Interviewer: A lysine sits in a loop near the start of this target's chain, beside a site rich in leucines and isoleucines. The target comes from DnaA, the bacterial chromosomal replication initiator, and the binder is a nanobody.

Target sequence: MKSINKNQTFENFSVNDGNAWALTALKTVIKDKNYYNPVYIYGEEGVGKSHLLNATNNALLSEQNQVILLSAENLTNHLVENLTYSEFDYILIDDLNLMPKDIILEEQLAMLIEKNKKQLIISSTVTPKDLEVSSKLQERLQWGLTTSMTP

Starting nanobody: EVQLVESGGGLVQAGDSLRLSCTASGRTSRFYTMAWFRQAPGKEREFVSVIDTFFRTTDYADSVRGRFSISADSAKNTVYLQMNSLKPEDTAVYYCAVSLIVTDGLSPDEDFFDHWGQGTQVTVSS

A model of the two together, with the target as the first chain:
Amino acid sequence: MKSINKNQTFENFSVNDGNAWALTALKTVIKDKNYYNPVYIYGEEGVGKSHLLNATNNALLSEQNQVILLSAENLTNHLVENLTYSEFDYILIDDLNLMPKDIILEEQLAMLIEKNKKQLIISSTVTPKDLEVSSKLQERLQWGLTTSMTP
Amino acid sequence: EVQLVESGGGLVQAGDSLRLSCTASGRTSRFYTMAWFRQAPGKEREFVSVIDTFFRTTDYADSVRGRFSISADSAKNTVYLQMNSLKPEDTAVYYCAVSLIVTDGLSPDEDFFDHWGQGTQVTVSS
Repeated sequence: MKSINKNQTFENFSVNDGNAWALTALKTVIKDKNYYNPVYIYGEEGVGKSHLLNATNNALLSEQNQVILLSAENLTNHLVENLTYSEFDYILIDDLNLMPKDIILEEQLAMLIEKNKKQLIISSTVTPKDLEVSSKLQERLQWGLTTSMTP
Repeated sequence: EVQLVESGGGLVQAGDSLRLSCTASGRTSRFYTMAWFRQAPGKEREFVSVIDTFFRTTDYADSVRGRFSISADSAKNTVYLQMNSLKPEDTAVYYCAVSLIVTDGLSPDEDFFDHWGQGTQVTVSS
């Protein structure tokens, strides 16, 4: 994942019919933590998912929230365990379709969602049902809001 | 408002050691990513070292690897740079920097860091 892009904001995001709902959901959980948890946005590469995650990260930091932005390909069971007990209130995970295949990691992520103490905002190229993960994690990922992004 | 204060600079001879410290104040929460940069006369400011206390990782510029060691006291929002086997080419103003951003991977880019100290002079004579 490219490092954080401070220039990707909600103000310079090109809103259209295919992404408006995702944008609204993100703005909602920035104002009202846990209103939807997780927020899971999915769509093809290039539809603006990473821009929205960067915009969300920038907005949360400007509001002095404790936020961490991660690439799913770098997740480990130890990292997810550390996140569970950390000071972060918002956890942004980019490209969950790239998460390593590790049943312990999947269980740790499911438990993080179950505790419902941290706002999770997740992007992917596929729906939770189409992820190659346990059915438990697939179900937990759908506990909040799942929404598509299209061109 | 975040303020960074460096200390520990000075004039030393080649082969000597020096320890720099930098304390961040004015924020109610902890910084996780802290770094040192340096600027020699007539040169661009360059990365020296970075530490992330959440991921417990460090990185170093090649020119200092094995000689310098970065550490932090997260409870005090303080970062340290232990500089051993100092060389005349280490002569520079040393700046501490912190980032509000927490993400996987360590970044040597100045743009990643949000707050900077005033700098402390380190001079290493032959």

Numbering runs sequentially along each chain, not by an antibody scheme. What kind of evidence do we have?

Designer: All structures and binding effects here are predicted, not measured. Each variant is compared with its parent, the best design so far.

Interviewer: What does D111E do in the nanobody's CDR3?

Designer: D111 makes a backbone hydrogen bond with that lysine, target K6. The replacement is predicted to be harmless, with no gain. E111 keeps the bond, probably because it doesn't depend on side-chain length. The parent stays.

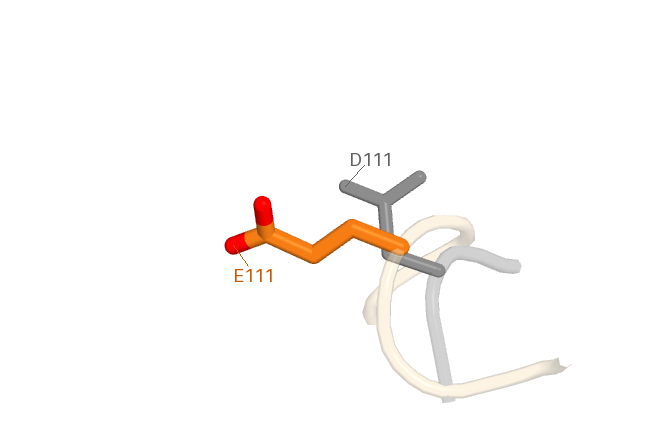
D111E, old side chain gray and new orange, with no target residue (blue in these close-ups) near enough to draw. Throughout, dashed lines are the polar contacts of just the one model drawn; the discussion ignores those that don't recur across predictions.

Interviewer: And D104W, in the same loop?

Designer: D104 rests against target L70 and hydrogen-bonds to N74 and the S71 backbone. Tryptophan is computed to be strongly unfavorable, with no reliable binding arrangement. A bulky ring probably cannot reproduce those polar contacts.

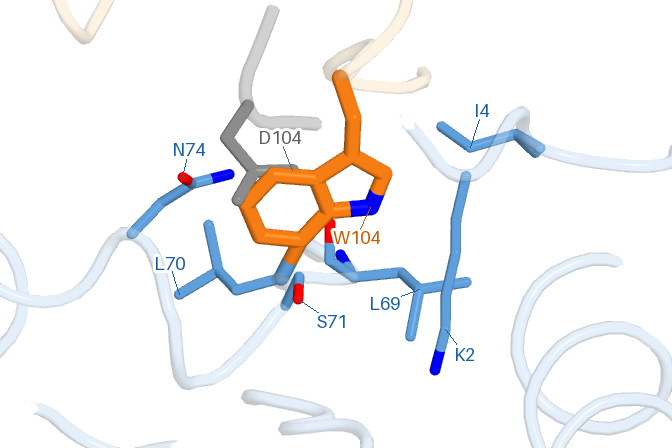
D104W with target L69, L70, S71 and N74.

Interviewer: What about I101V?

Designer: I101, in CDR3, lies against target I4, K6 and L61. Valine is predicted to destabilize the complex, and its placement becomes uncertain. With one carbon fewer, it may underfill this largely nonpolar patch.

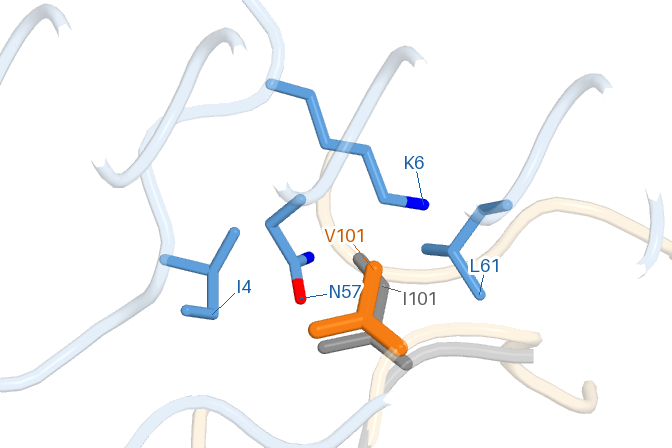
I101V with target I4, K6, N57 and L61.

Interviewer: Next door, L100W?

Designer: L100 only grazes target L61. The replacement is predicted to be very harmful, and no dependable complex emerges. So slight a contact doesn't explain that, though tryptophan might distort the loop.

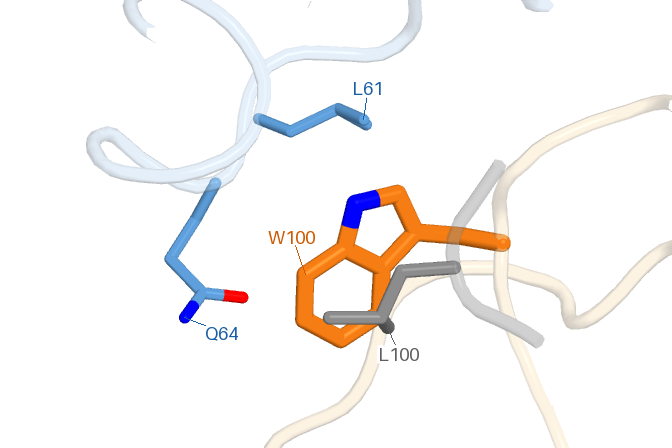
L100W with target L61 and Q64.

Interviewer: How does Y32F fare in CDR1?

Designer: Y32 leans on target F88. Removing its hydroxyl is computed to be unfavorable, leaving the binding geometry in doubt. The ring survives, so the contacts offer no clear reason.

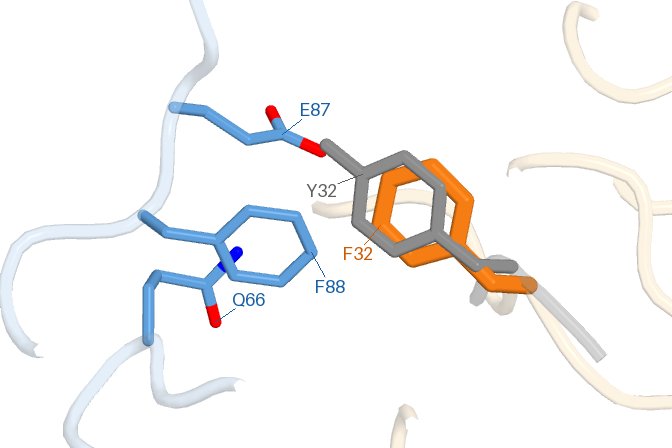
Y32F with target Q66, E87 and F88.

Interviewer: And I101Y?

Designer: This again replaces the isoleucine touching target I4, K6 and L61. Tyrosine is predicted to stabilize the complex. It keeps those contacts and adds packing and a hydrogen bond with target N58, while binder D104 gains packing against target N74. The ring plausibly covers the nonpolar patch as its hydroxyl reaches the polar edge. This becomes the parent.

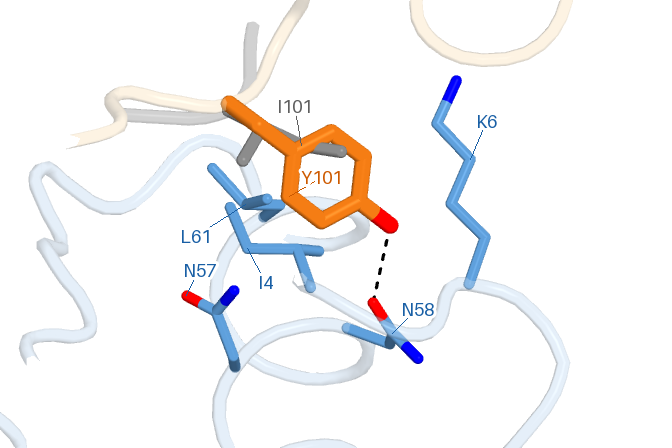
I101Y with target I4, K6, N58 and L61.

Interviewer: What happens with S29R?

Designer: S29, in CDR1, hydrogen-bonds to target Q66. Arginine is computed to be about neutral. It keeps a hydrogen bond and also lies along Q66, apparently adding little, so serine stays.

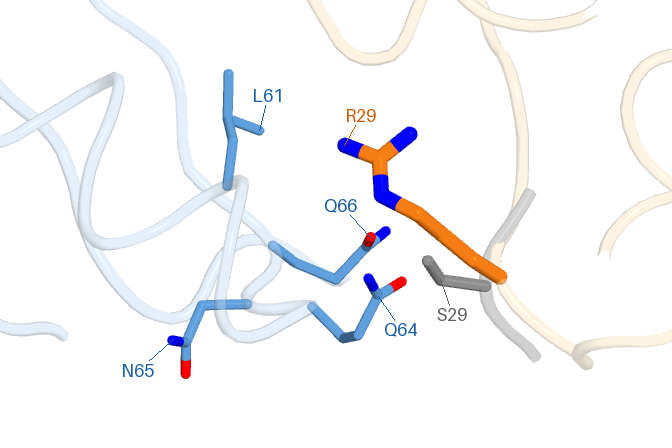
S29R with target Q64, N65 and Q66.

Interviewer: Back in CDR3, F112H?

Designer: F112 has a backbone hydrogen bond with target K6. Histidine is predicted to be harmful. It only brushes K6, and a more polar side chain may sit poorly beside target I4 and the lysine's carbon chain.

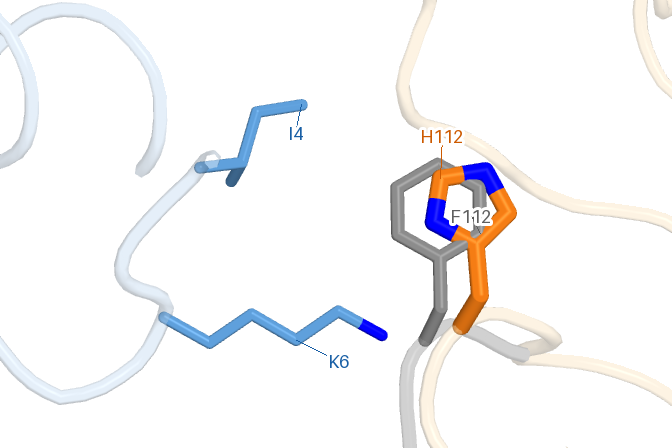
F112H with target I4 and K6.

Interviewer: What about S107F?

Designer: S107, also in CDR3, has no consistent contact with the target. In this parent, phenylalanine is computed to be highly unfavorable, with no trustworthy docking. The contacts don't explain it.

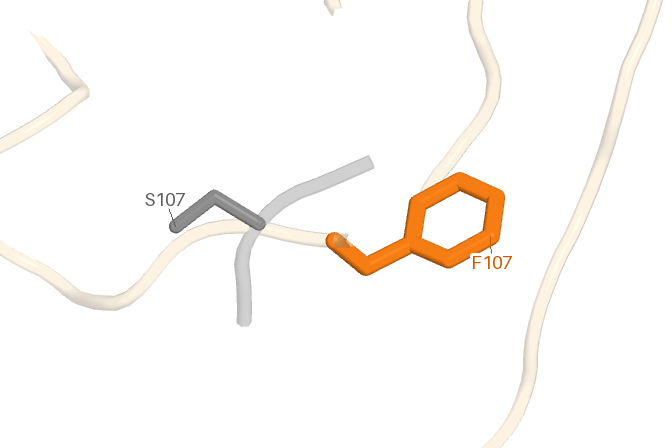
S107F, with no target residue near enough to draw.

Interviewer: And Y101E?

Designer: Y101 touches target I4, K6 and L61 and hydrogen-bonds to N58. Glutamate is predicted to destabilize the complex severely, and no clear arrangement remains. Despite the nearby lysine, a charge probably substitutes poorly for a ring on this greasy surface.

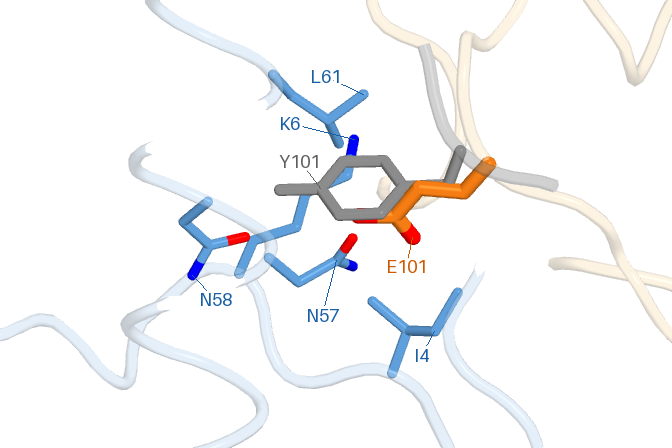
Y101E laid onto the parent's pose, with target I4, K6, N58 and L61.

Interviewer: What about Y101A together with D111E?

Designer: Y101 covers that same patch, and D111 has its backbone bond to target K6. The pair is predicted to be very harmful, with no credible placement. D111E alone is neutral in the starting design, so losing the ring is the likelier cause, though Y101A isn't tested alone.

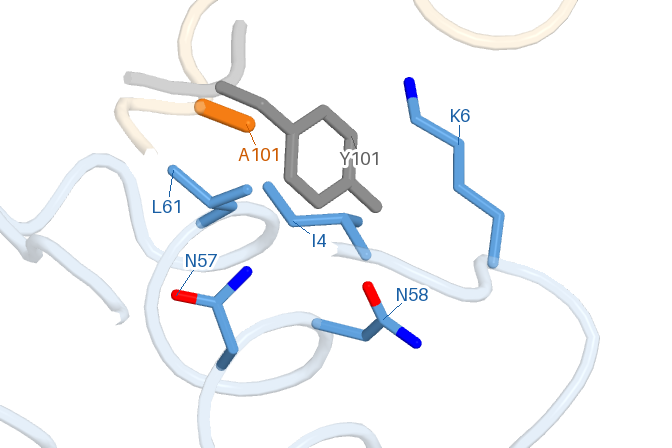
Y101A with target I4, K6, N58 and L61.

Interviewer: How about D114E?

Designer: D114, late in CDR3, forms a salt bridge with target K6. Glutamate is computed to be strongly unfavorable, and the docking turns unreliable. The charge is unchanged, so the extra carbon may misplace the carboxylate or disturb the loop.

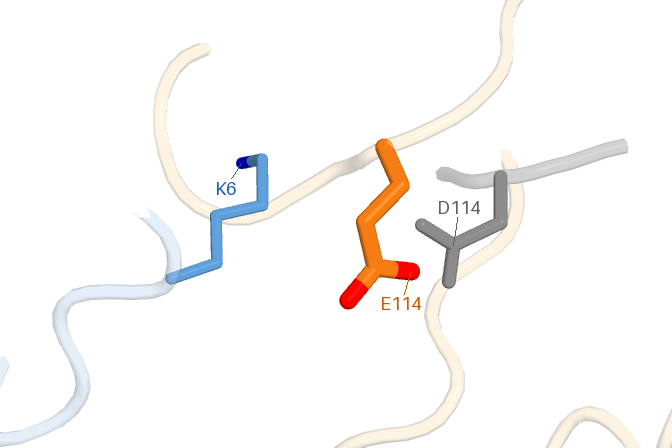
D114E with target K6.

Interviewer: In CDR2, F55W?

Designer: F55 nestles against target I68, L70 and L79. Tryptophan is predicted to destabilize the complex greatly, leaving no well-defined fit. This hollow between strand and helix may be too tight for a double ring.

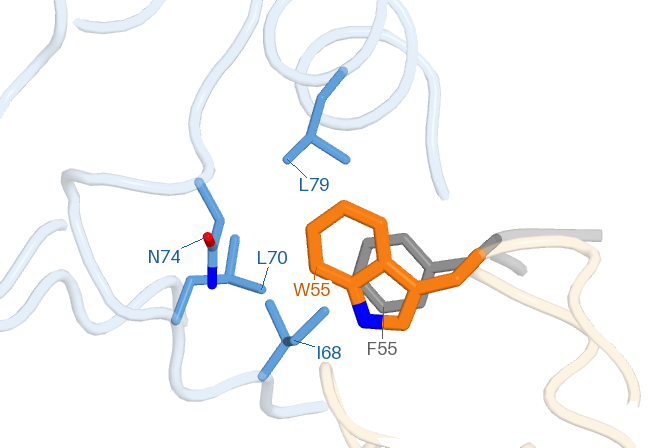
F55W with target I68, L70, N74 and L79.

Interviewer: What do F31I and P108T do together?

Designer: Neither F31 in CDR1 nor P108 in CDR3 touches the target consistently. The pair is computed to be favorable and becomes the parent. The new residues make no steady contact either. Elsewhere, binder R27 meets target Q64 and binder R30 gains a backbone bond with Q66, while binder F55 loses L70 and D104 loses N74. The loops may settle differently, but neither replacement can be credited alone.

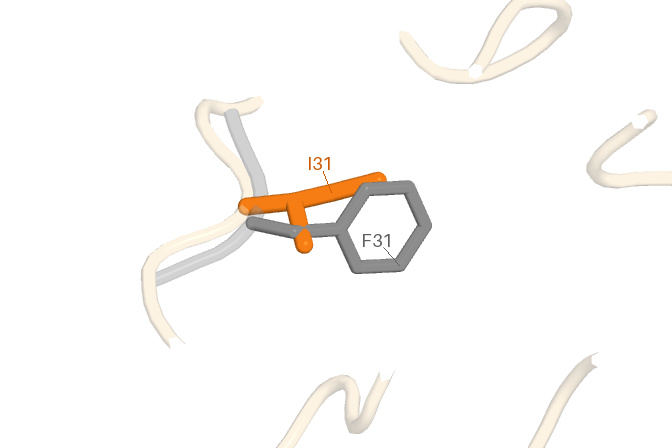
F31I, with no target residue near enough to draw.

Interviewer: And F112L?

Designer: F112's contact is the backbone bond with target K6. Leucine is predicted to be helpful and is carried forward. It trades that bond for packing against target I4 and K6. Binder V102 and T103 regain hydrogen bonds to the target L69 backbone, and T103 touches I4. However, binder R30 loses its salt bridge to target E87, and Y101 its packing against N58. A flexible nonpolar side chain seems to suit this spot better than either ring.

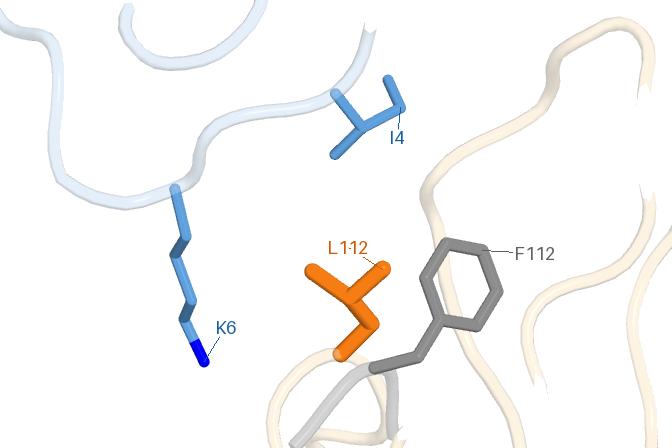
F112L with target I4 and K6.

Interviewer: What does S107F do in this parent?

Designer: S107 still has no regular target contact. This time phenylalanine is predicted to stabilize the complex, and it is kept. F107 makes no lasting contact either, so the interface doesn't explain the reversal. The intervening replacements, including neighboring P108T, may change what the loop accommodates.

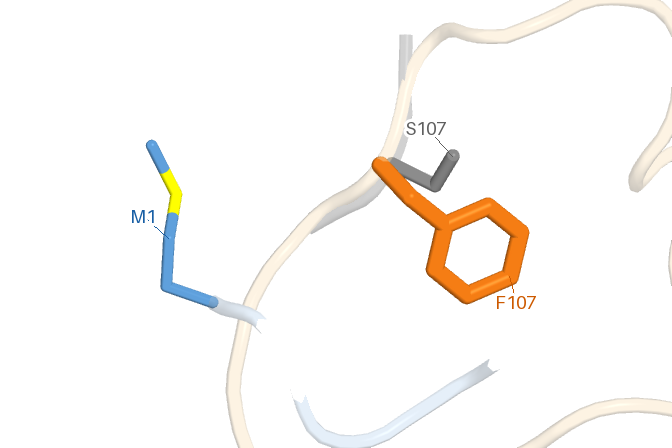
S107F with target M1.

Interviewer: What about F54R with D104L?

Designer: F54, in CDR2, sits among target I68, L79, N82, L83 and F88. D104 touches target L70 and, in this parent, again bonds to N74 as well as the S71 backbone. The pair is computed to be highly unfavorable, with no convincing complex. It puts a charge in a hydrophobic cluster and removes a hydrogen-bonding side chain, and either could be responsible.

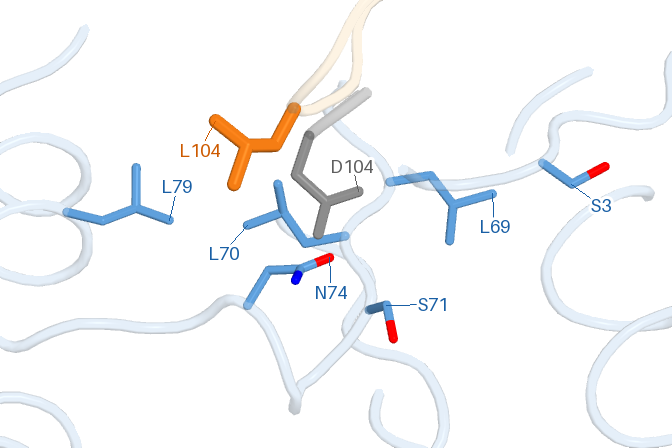
D104L with target L70, S71, N74 and L79.

Interviewer: And R30V in CDR1?

Designer: R30 now only skims target Q66 and E87. Valine is predicted to be harmless, without improving anything. It makes a backbone bond with Q66 and rests against E87, suggesting the charge is dispensable here. The parent stays.

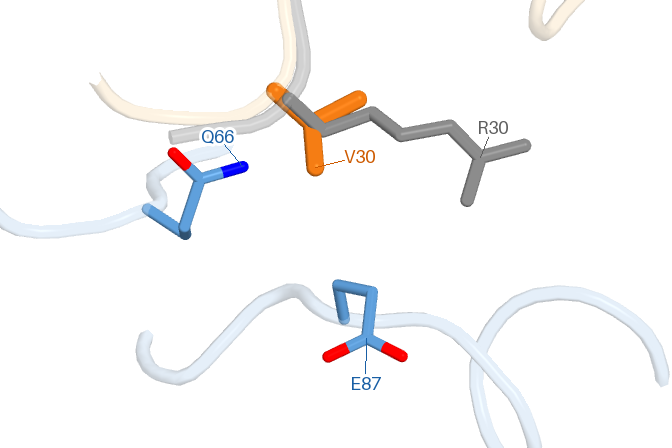
R30V with target Q66 and E87.

Interviewer: Which design comes out best overall?

Designer: The one carrying F31I, I101Y, S107F, P108T and F112L. It is computed to be far more favorable than the start, with a confidently modelled interface.

Final nanobody: EVQLVESGGGLVQAGDSLRLSCTASGRTSRIYTMAWFRQAPGKEREFVSVIDTFFRTTDYADSVRGRFSISADSAKNTVYLQMNSLKPEDTAVYYCAVSLYVTDGLFTDEDLFDHWGQGTQVTVSS

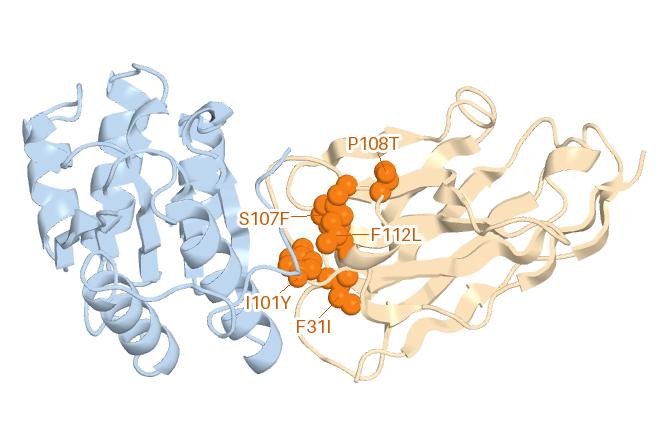
The final complex, target pale blue and binder pale orange, with side chains that differ from the start as orange spheres.

Interviewer: So what does this target want from a binder?

Designer: The predictions favor phenylalanines at binder 54 and 55 against the hydrophobic surface around target I68 and L79, with Y32 beside target F88. Binder V102 and T103 hydrogen-bond to the target strand at L69, and a small polar D104 meets S71 and N74. Around target I4 and K6, they favor leucine at binder 112 and tyrosine at 101, whose hydroxyl reaches N58. They also prefer aspartate to glutamate at 114, although its salt bridge isn't a steady feature of the final model.

Binder positions 29, 30 and 111 tolerate the replacements tried. The predictions argue against tryptophan at 55, 100 or 104, smaller or acidic side chains at 101, phenylalanine at 32 and histidine at 112. Positions without steady contacts, such as 107, need judging afresh in each parent.